Biochemist: The target is a NIPSNAP domain-containing protein from a Chloroflexota bacterium, possibly just one domain of it, and the binder is a nanobody.

Target sequence: MAIVHRRTFFGKPGEGDKIIALLKQGEKLFIKFGMKYKARILSDYNSGRTDRIIWEWEVSSLGQLDADMEKAMKDPKAGAEFGAWFGKLTPLITHAEVDNLAVK

Starting nanobody: EVQLVESGGGLVQPGGSLRLSCAASGVTFRNSFMGWFRQAPGKGREFVATHMIIKKRDRTNYADSVKGRFTISRDNAGNSVYLQMNSLRAEDTAVYYCLFNPFGFTASSREYPYWGQGTQVTVSS

Predicted structure:
């Protein structure tokens, strides 16, 4: 059974494009440390929810996601690079939502 | 509710030192991104030093401009994060903000980055 792990980033006014660019960088970063998933970045289309950006990963289980992150963090460079990346992202958003959705 | 209170800012001469403190309440530290950010007049907020905890591992990271001069730390029992700032320069002048951002991987959640009100650091000869 596949799980879609979805993070919705609620951008501050006008920050949506910066968030998209950071998520593209983040995707490469996570792949570098062994977290390669079927993924996509989605932006608003005609709903008026400007600067809301969605990042989805398809994983085989939440246990796999958890184990992959634990393995990545064994490399000290992963923690440093994830931290720098989060440090650029966090000021651009008001909050995020995490949803885990089963593919039927 | 998470609340963050920064302290330790002030006026200092170039080459001097300050220690910033951030007291947090209503938090747990299992998976969290914490740190210090700063904002100079007319500029965006930039990270200074971060401390990330994922499961049993914690990692620090520093902006290139502060490496070797600043040290982030946290007390183990309390909900306090510190920034030791040494060898201060005029370009370090800014309002410094504490951040606490809990997050999760395996549970649905809302993840709010919590920011303090800021503490002014002024480095002037």
């Amino acid at each position: 059974m596949a799980i879609v792990h979805r993070r919705t980033f609620f951008g501050k006014p006008g920050e949506g494009d910066k968030i998209i660019a950071l998520l593209k960088q983040g995707e490469k970063l996570f792949i570098k440390f062994g977290m390669k998933y079927k993924a996509r970045i989605l932006s608003d289309y005609n709903s008026g929810r400007t600067d809301r950006i969605i990042w989805e990963w398809e994983v085989s289980s939440l246990g796999q996601l958890d184990a992959d992150m634990e393995k990545a963090m064994k490399d000290p460079k992963a923690g440093a690079e994830f931290g720098a990346w989060f440090g650029k992202l966090t000021p651009l958003i008001t909050h995020a939502e995490v949803d885990n959705l089963a593919v039927k | 509710e998470v609340q963050l209170v920064e302290s330790g800012g002030g006026l200092v001469q170039p080459g001097g030192s300050l220690r910033l403190s951030c007291a947090a309440s209503g938090v747990t530290f299992r998976n969290s991104f914490m740190g210090w950010f700063r904002q100079a007049p007319g500029k965006g907020r930039e990270f200074v030093a971060t401390h990330m905890i994922i499961k049993k591992r914690d990692r620090t990271n520093y902006a290139d401009s502060v490496k070797g001069r600043f040290t982030i730390s946290r007390d183990n029992a309390g909900n306090s994060v510190y920034l030791q700032m040494n060898s201060l320069r005029a370009e370090d002048t800014a309002v410094y903000y504490c951040l606490f951002n809990p997050f999760g991987f395996t549970a649905s959640s809302r993840e709010y980055p919590y920011w303090g009100q800021g503490t002014q650091v002024t480095v002037s000869s």

What is the site like?

Structural biologist: It spans a helical stretch of the target, roughly Leu62 to Pro91, and neighbouring strands carrying His5, Arg7 and Thr94 to Asn100. Numbering is sequential along each chain, with no antibody scheme. All structures and binding outcomes here are computed rather than measured.

Biochemist: The parent sequence is the best design so far, initially the starting one. What does T50Y with F105Y do?

Structural biologist: Binder Thr50 in CDR2 grazes target Gly83, while Phe105 in CDR3 lies against Met69 and hydrogen-bonds to His5 through its backbone. The design scores far below the parent sequence. No reliable pose emerges, and the two mutations cannot be judged separately.

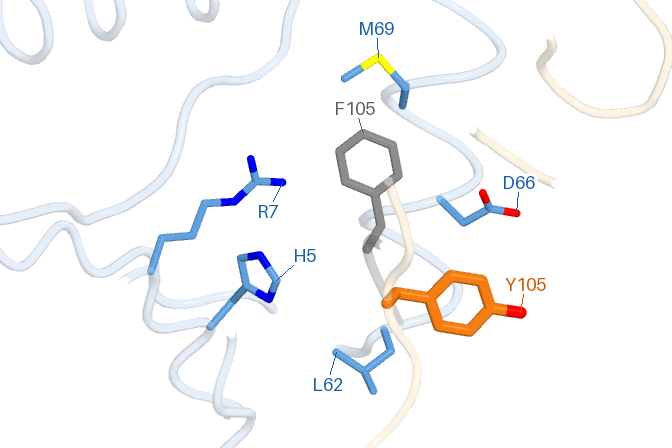
F105Y near target His5, Arg7 and Met69, with the old side chain gray, the new one orange and target residues blue. The close-ups each come from a single predicted structure, whose polar contacts are dashed; the description keeps to bonds found in a majority of the models.

Biochemist: And P113Y?

Structural biologist: Pro113 in CDR3 rests on target Thr90, Thr94 and His95. Tyrosine scores far below it and leaves the pose uncertain. Proline's compact, rigid ring may set the loop's shape here.

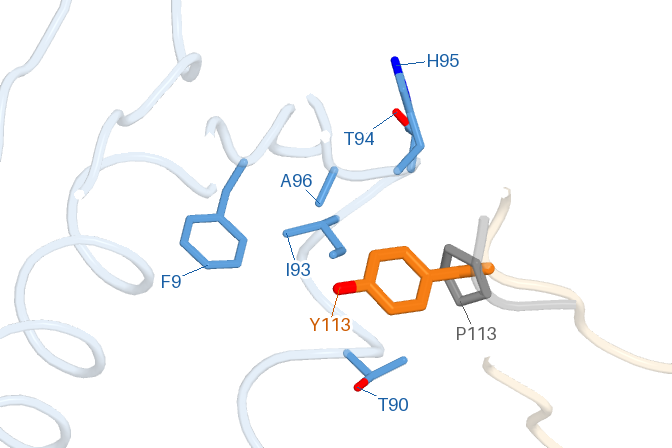
P113Y laid onto the earlier design's pose, near target Thr90, Thr94 and His95.

Biochemist: What about I54Y?

Structural biologist: Ile54 in CDR2 touches target Met69 and Met73. This design scores far above the parent sequence and replaces it. Tyr54 keeps both methionines, reaches Glu70 and hydrogen-bonds to Asp66. Tyrosine probably suits this helix because its ring covers the nonpolar patch while its hydroxyl meets the acidic rim.

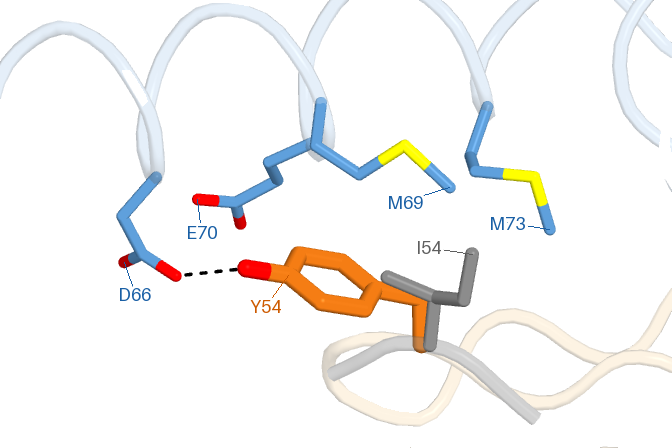
I54Y beside target Asp66, Met69, Glu70 and Met73.

Biochemist: With Tyr54 in place, how does S109A fare?

Structural biologist: Ser109 in CDR3 makes a backbone-to-backbone hydrogen bond with target Val98. Alanine scores far below serine. That bond survives, but binder Arg110 loses its salt bridge to Glu97, and binder Leu99 leaves Thr90. The serine hydroxyl may help organise the loop.

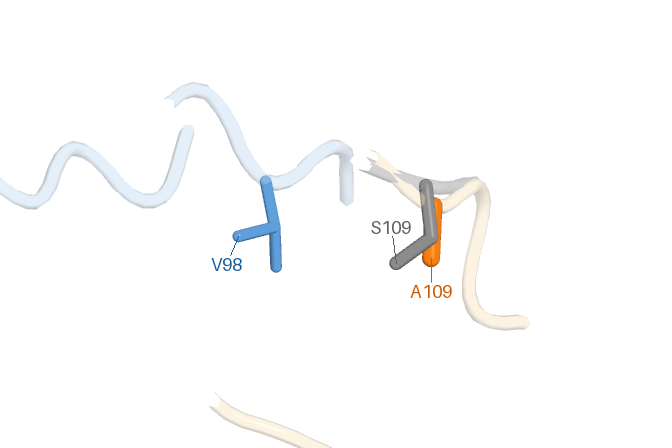
S109A next to target Val98.

Biochemist: What happens with E111F?

Structural biologist: Glu111 in CDR3 forms a salt bridge with target Arg7, pairs backbones with Ala96 and touches Val98. The mutant scores far below the parent sequence, with no dependable pose. Phenylalanine cannot balance the arginine's charge, which likely contributes.

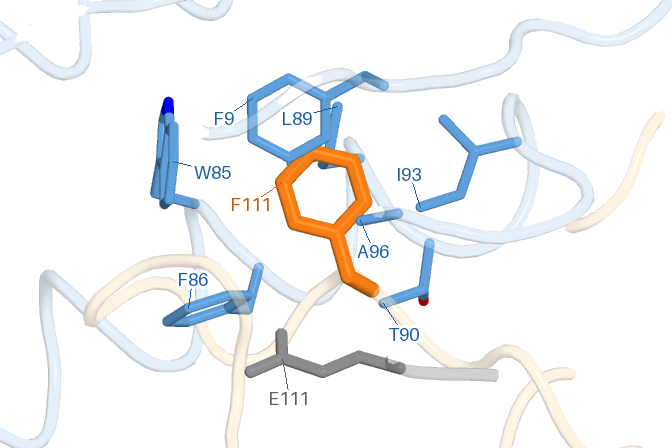
E111F laid onto the earlier design's pose, near target Phe9, Phe86, Ile93 and Ala96.

Biochemist: And T106S?

Structural biologist: Thr106 in CDR3 leans on target Asp66. The two versions score about level, so threonine stays. Ser106 only brushes Val98 and Asn100. Binder Arg110 gains a hydrogen bond to His95 while Ser109 loses its bond to Val98, perhaps an even trade.

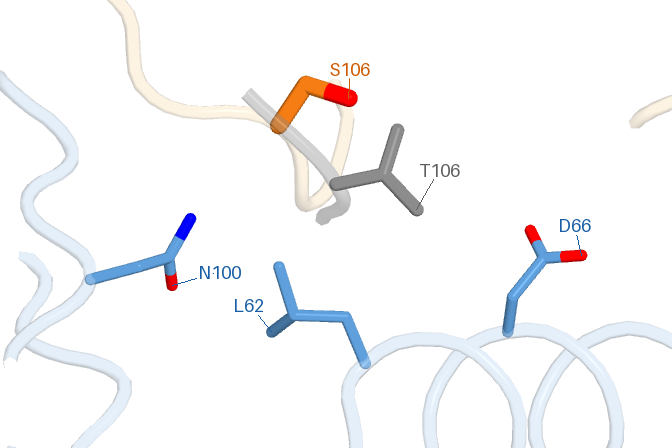
T106S near target Leu62, Asp66 and Asn100.

Biochemist: What does Y112L do?

Structural biologist: Tyr112 in CDR3 sits against target His95. With leucine, the design scores far below the parent sequence. Leu112 still touches His95, but the salt bridge from binder Arg110 to Glu97 disappears, as with S109A. The aromatic ring may brace this stretch of loop.

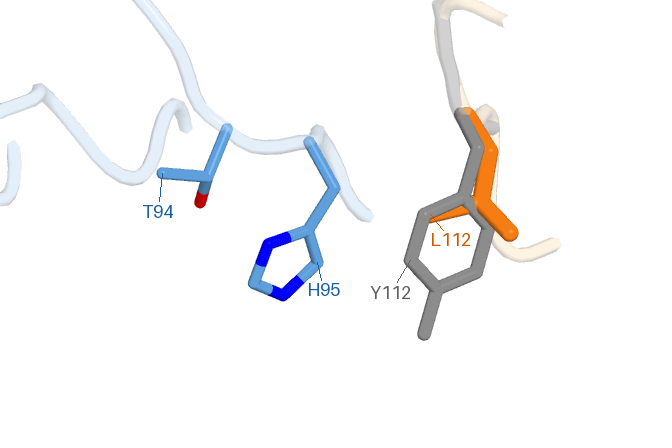
Y112L beside target Thr94 and His95.

Biochemist: How about F103I?

Structural biologist: Phe103 in CDR3 makes only glancing contact with target Arg7 and Met69. Isoleucine scores below it and holds no lasting contact with the target. So little is lost at the interface that contacts hardly explain the drop.

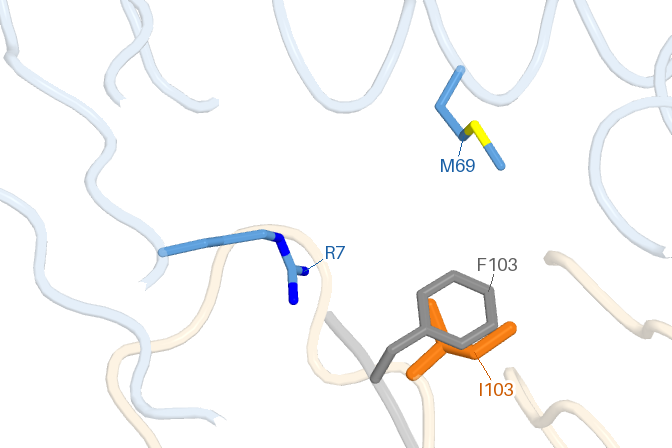
F103I near target Arg7 and Met69.

Biochemist: And N101Y together with F103L?

Structural biologist: Asn101 in CDR3 just reaches target Thr90, and Phe103 skims Arg7 and Met69. The pair scores far above the parent sequence, and both mutations carry forward. Tyr101 lies against Phe86 and Thr90, and Leu103 also meets Phe86. Covering that nonpolar surface plausibly helps, though this design alone cannot divide the credit.

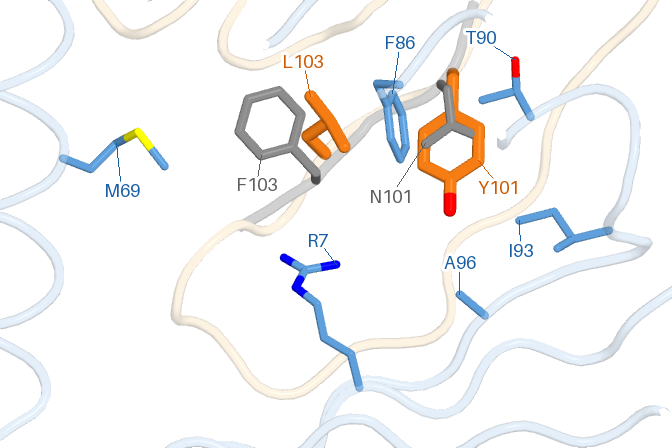
N101Y and F103L near target Arg7, Met69, Phe86 and Thr90.

Biochemist: What comes of G104T?

Structural biologist: In this parent sequence, Gly104 in CDR3 has no persistent target contact. Threonine scores about the same, and glycine is retained. Thr104 lightly touches Arg7 and Val98, and binder Ser108 gains a hydrogen bond to the Asn100 backbone. A small side chain seems to fit without adding much.

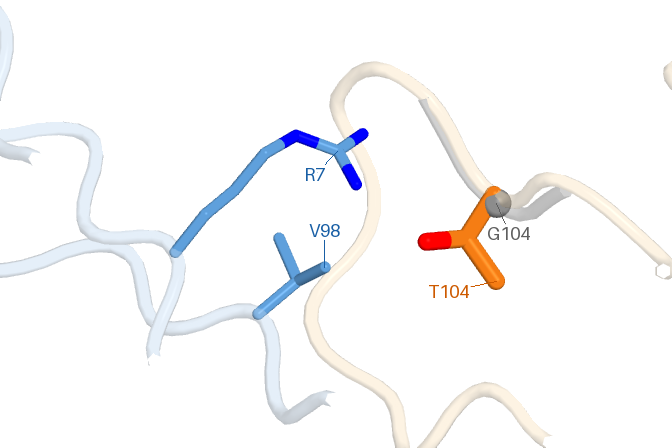
G104T near target Arg7 and Val98.

Biochemist: What about P113R?

Structural biologist: Pro113 now rests on target Thr94 alone. This design scores below the parent sequence. Arg113 finds no stable partner, and since tyrosine also fares poorly here, the loop probably benefits from proline's small size and constrained backbone.

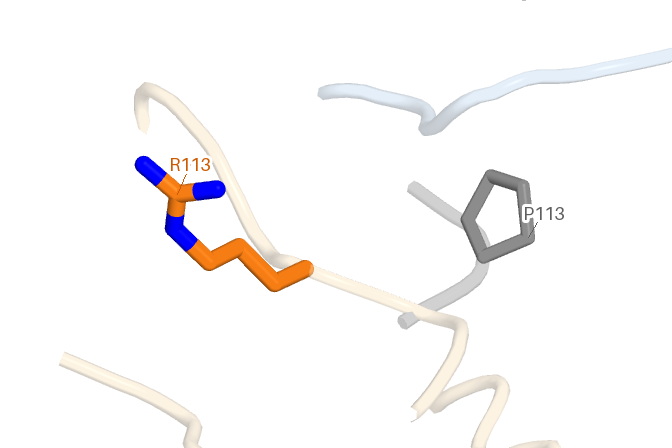
P113R with the old binder laid onto the new pose and no target residue close enough to draw.

Biochemist: And Y101W?

Structural biologist: Tyr101 covers target Phe86 and Thr90. Tryptophan scores far below tyrosine. It keeps both contacts and adds Ile93, while binder Phe33 loses Thr90 and Trp115 gains it. The contacts give no clear explanation, but the larger ring may fit awkwardly among its neighbours.

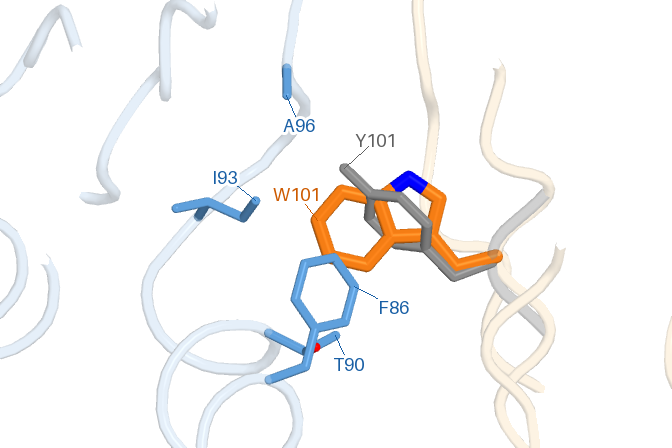
Y101W beside target Phe86, Thr90, Ile93 and Ala96.

Biochemist: What does the reversion L103F do?

Structural biologist: Leu103 touches target Phe86. Restoring phenylalanine scores above the parent sequence, and this design takes its place. Phe103 has no consistent target contact, but the backbone hydrogen bond to Arg7 shifts from binder Phe105 to Gly104, and Ser108 bonds to the Asn100 backbone. Phenylalanine may beat both leucine and isoleucine by shaping CDR3. This also isolates N101Y as the source of the earlier pair's gain.

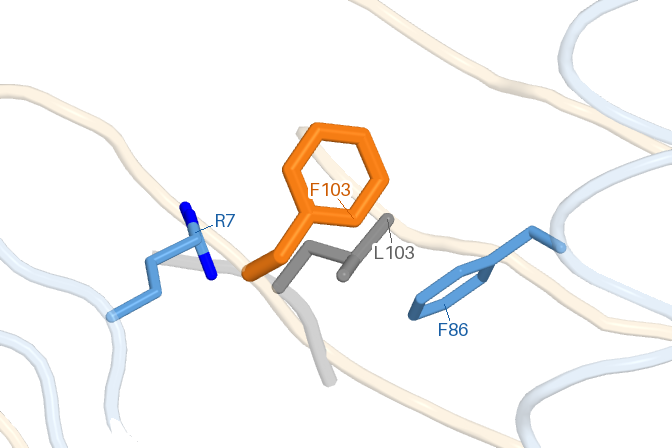
L103F near target Arg7 and Phe86.

Biochemist: How does Y54K with Y101L fare?

Structural biologist: Tyr54 hydrogen-bonds to target Asp66 and covers Met69, Glu70 and Met73, while Tyr101 lies on Phe86 and Thr90. The double mutant scores far below the parent sequence, and its pose is unreliable. Losing both rings probably weakens the packing, but neither mutation can be singled out.

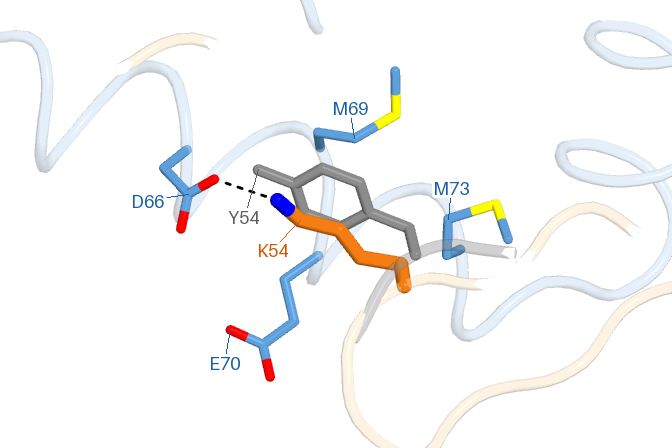
Y54K near target Asp66, Met69, Glu70 and Met73.

Biochemist: And F105I?

Structural biologist: Phe105 contacts target His5, Leu65 and Met69, with a backbone hydrogen bond to Asn100. Isoleucine scores roughly level, leaving the parent sequence unchanged. Ile105 keeps Leu65 and Met69, and binder Thr106 takes over the bond to Asn100. Hydrophobic bulk appears sufficient here, even without a ring.

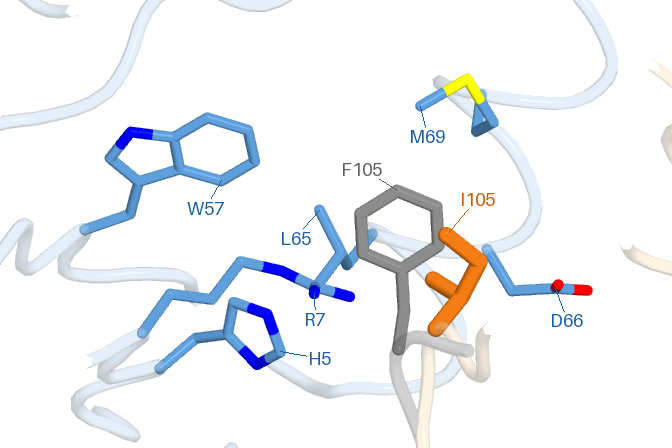
F105I near target His5, Leu65 and Met69.

Biochemist: What about M52W?

Structural biologist: Met52 in CDR2 nestles against target Met73 and Phe82. The design scores on a par with the parent sequence, so methionine stays. Trp52 adds Gly79, Gly83 and Phe86, but hydrogen bonds from binder Arg59 to Lys74 and from Gly104 to Arg7 are lost. The gains and losses may cancel.

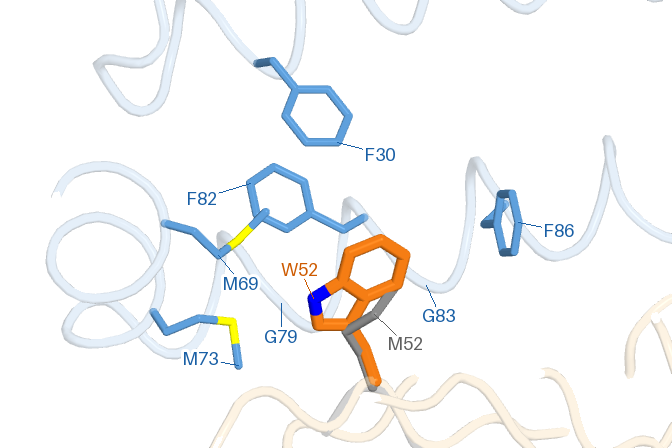
M52W near target Met73, Gly79, Phe82, Gly83 and Phe86.

Biochemist: Which design is best overall?

Structural biologist: The one carrying just I54Y and N101Y. It scores far above the starting nanobody, and its interface is predicted with confidence.

Final sequence: EVQLVESGGGLVQPGGSLRLSCAASGVTFRNSFMGWFRQAPGKGREFVATHMIYKKRDRTNYADSVKGRFTISRDNAGNSVYLQMNSLRAEDTAVYYCLFYPFGFTASSREYPYWGQGTQVTVSS

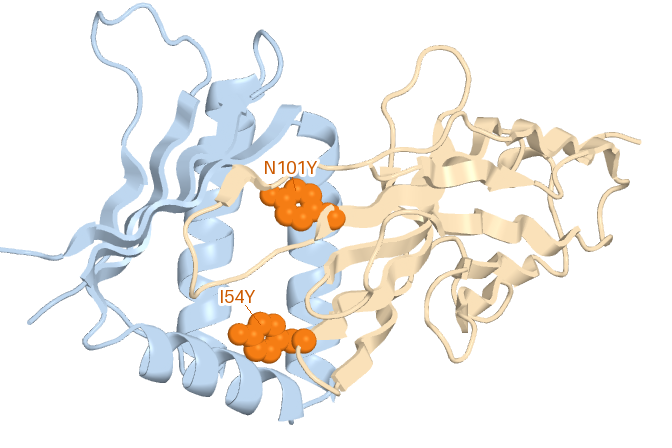
The whole final complex, with the target pale blue, the binder pale orange and the side chains that differ from the start as orange spheres.

Biochemist: So what does this target want from a binder?

Structural biologist: On the helices, the predictions favor tyrosine at binder position 54, covering target Met69 and Met73 while bonding to Asp66, and tyrosine at 101, against Phe86 and Thr90. Around them, binder Phe33, Phe37 and Phe47 cover the helix near Gly87, and Lys55 pairs with Asp66 and Glu70, though these positions are never varied. Positions 52 and 105 each tolerate another large hydrophobic residue.

Along the strands, they favor keeping CDR3's backbone pairing with target Ala96 and Val98, and the salt bridges from binder Glu111 to Arg7 and from Arg110 to Glu97. Binder Phe103, Ser109, Tyr112 and Pro113 are worth preserving, probably for the loop's shape. The changes to avoid are tryptophan at 101, aliphatic replacements at 103 or 112, alanine at 109, phenylalanine at 111 and large side chains at 113. Extra contacts alone do not ensure stronger predicted binding.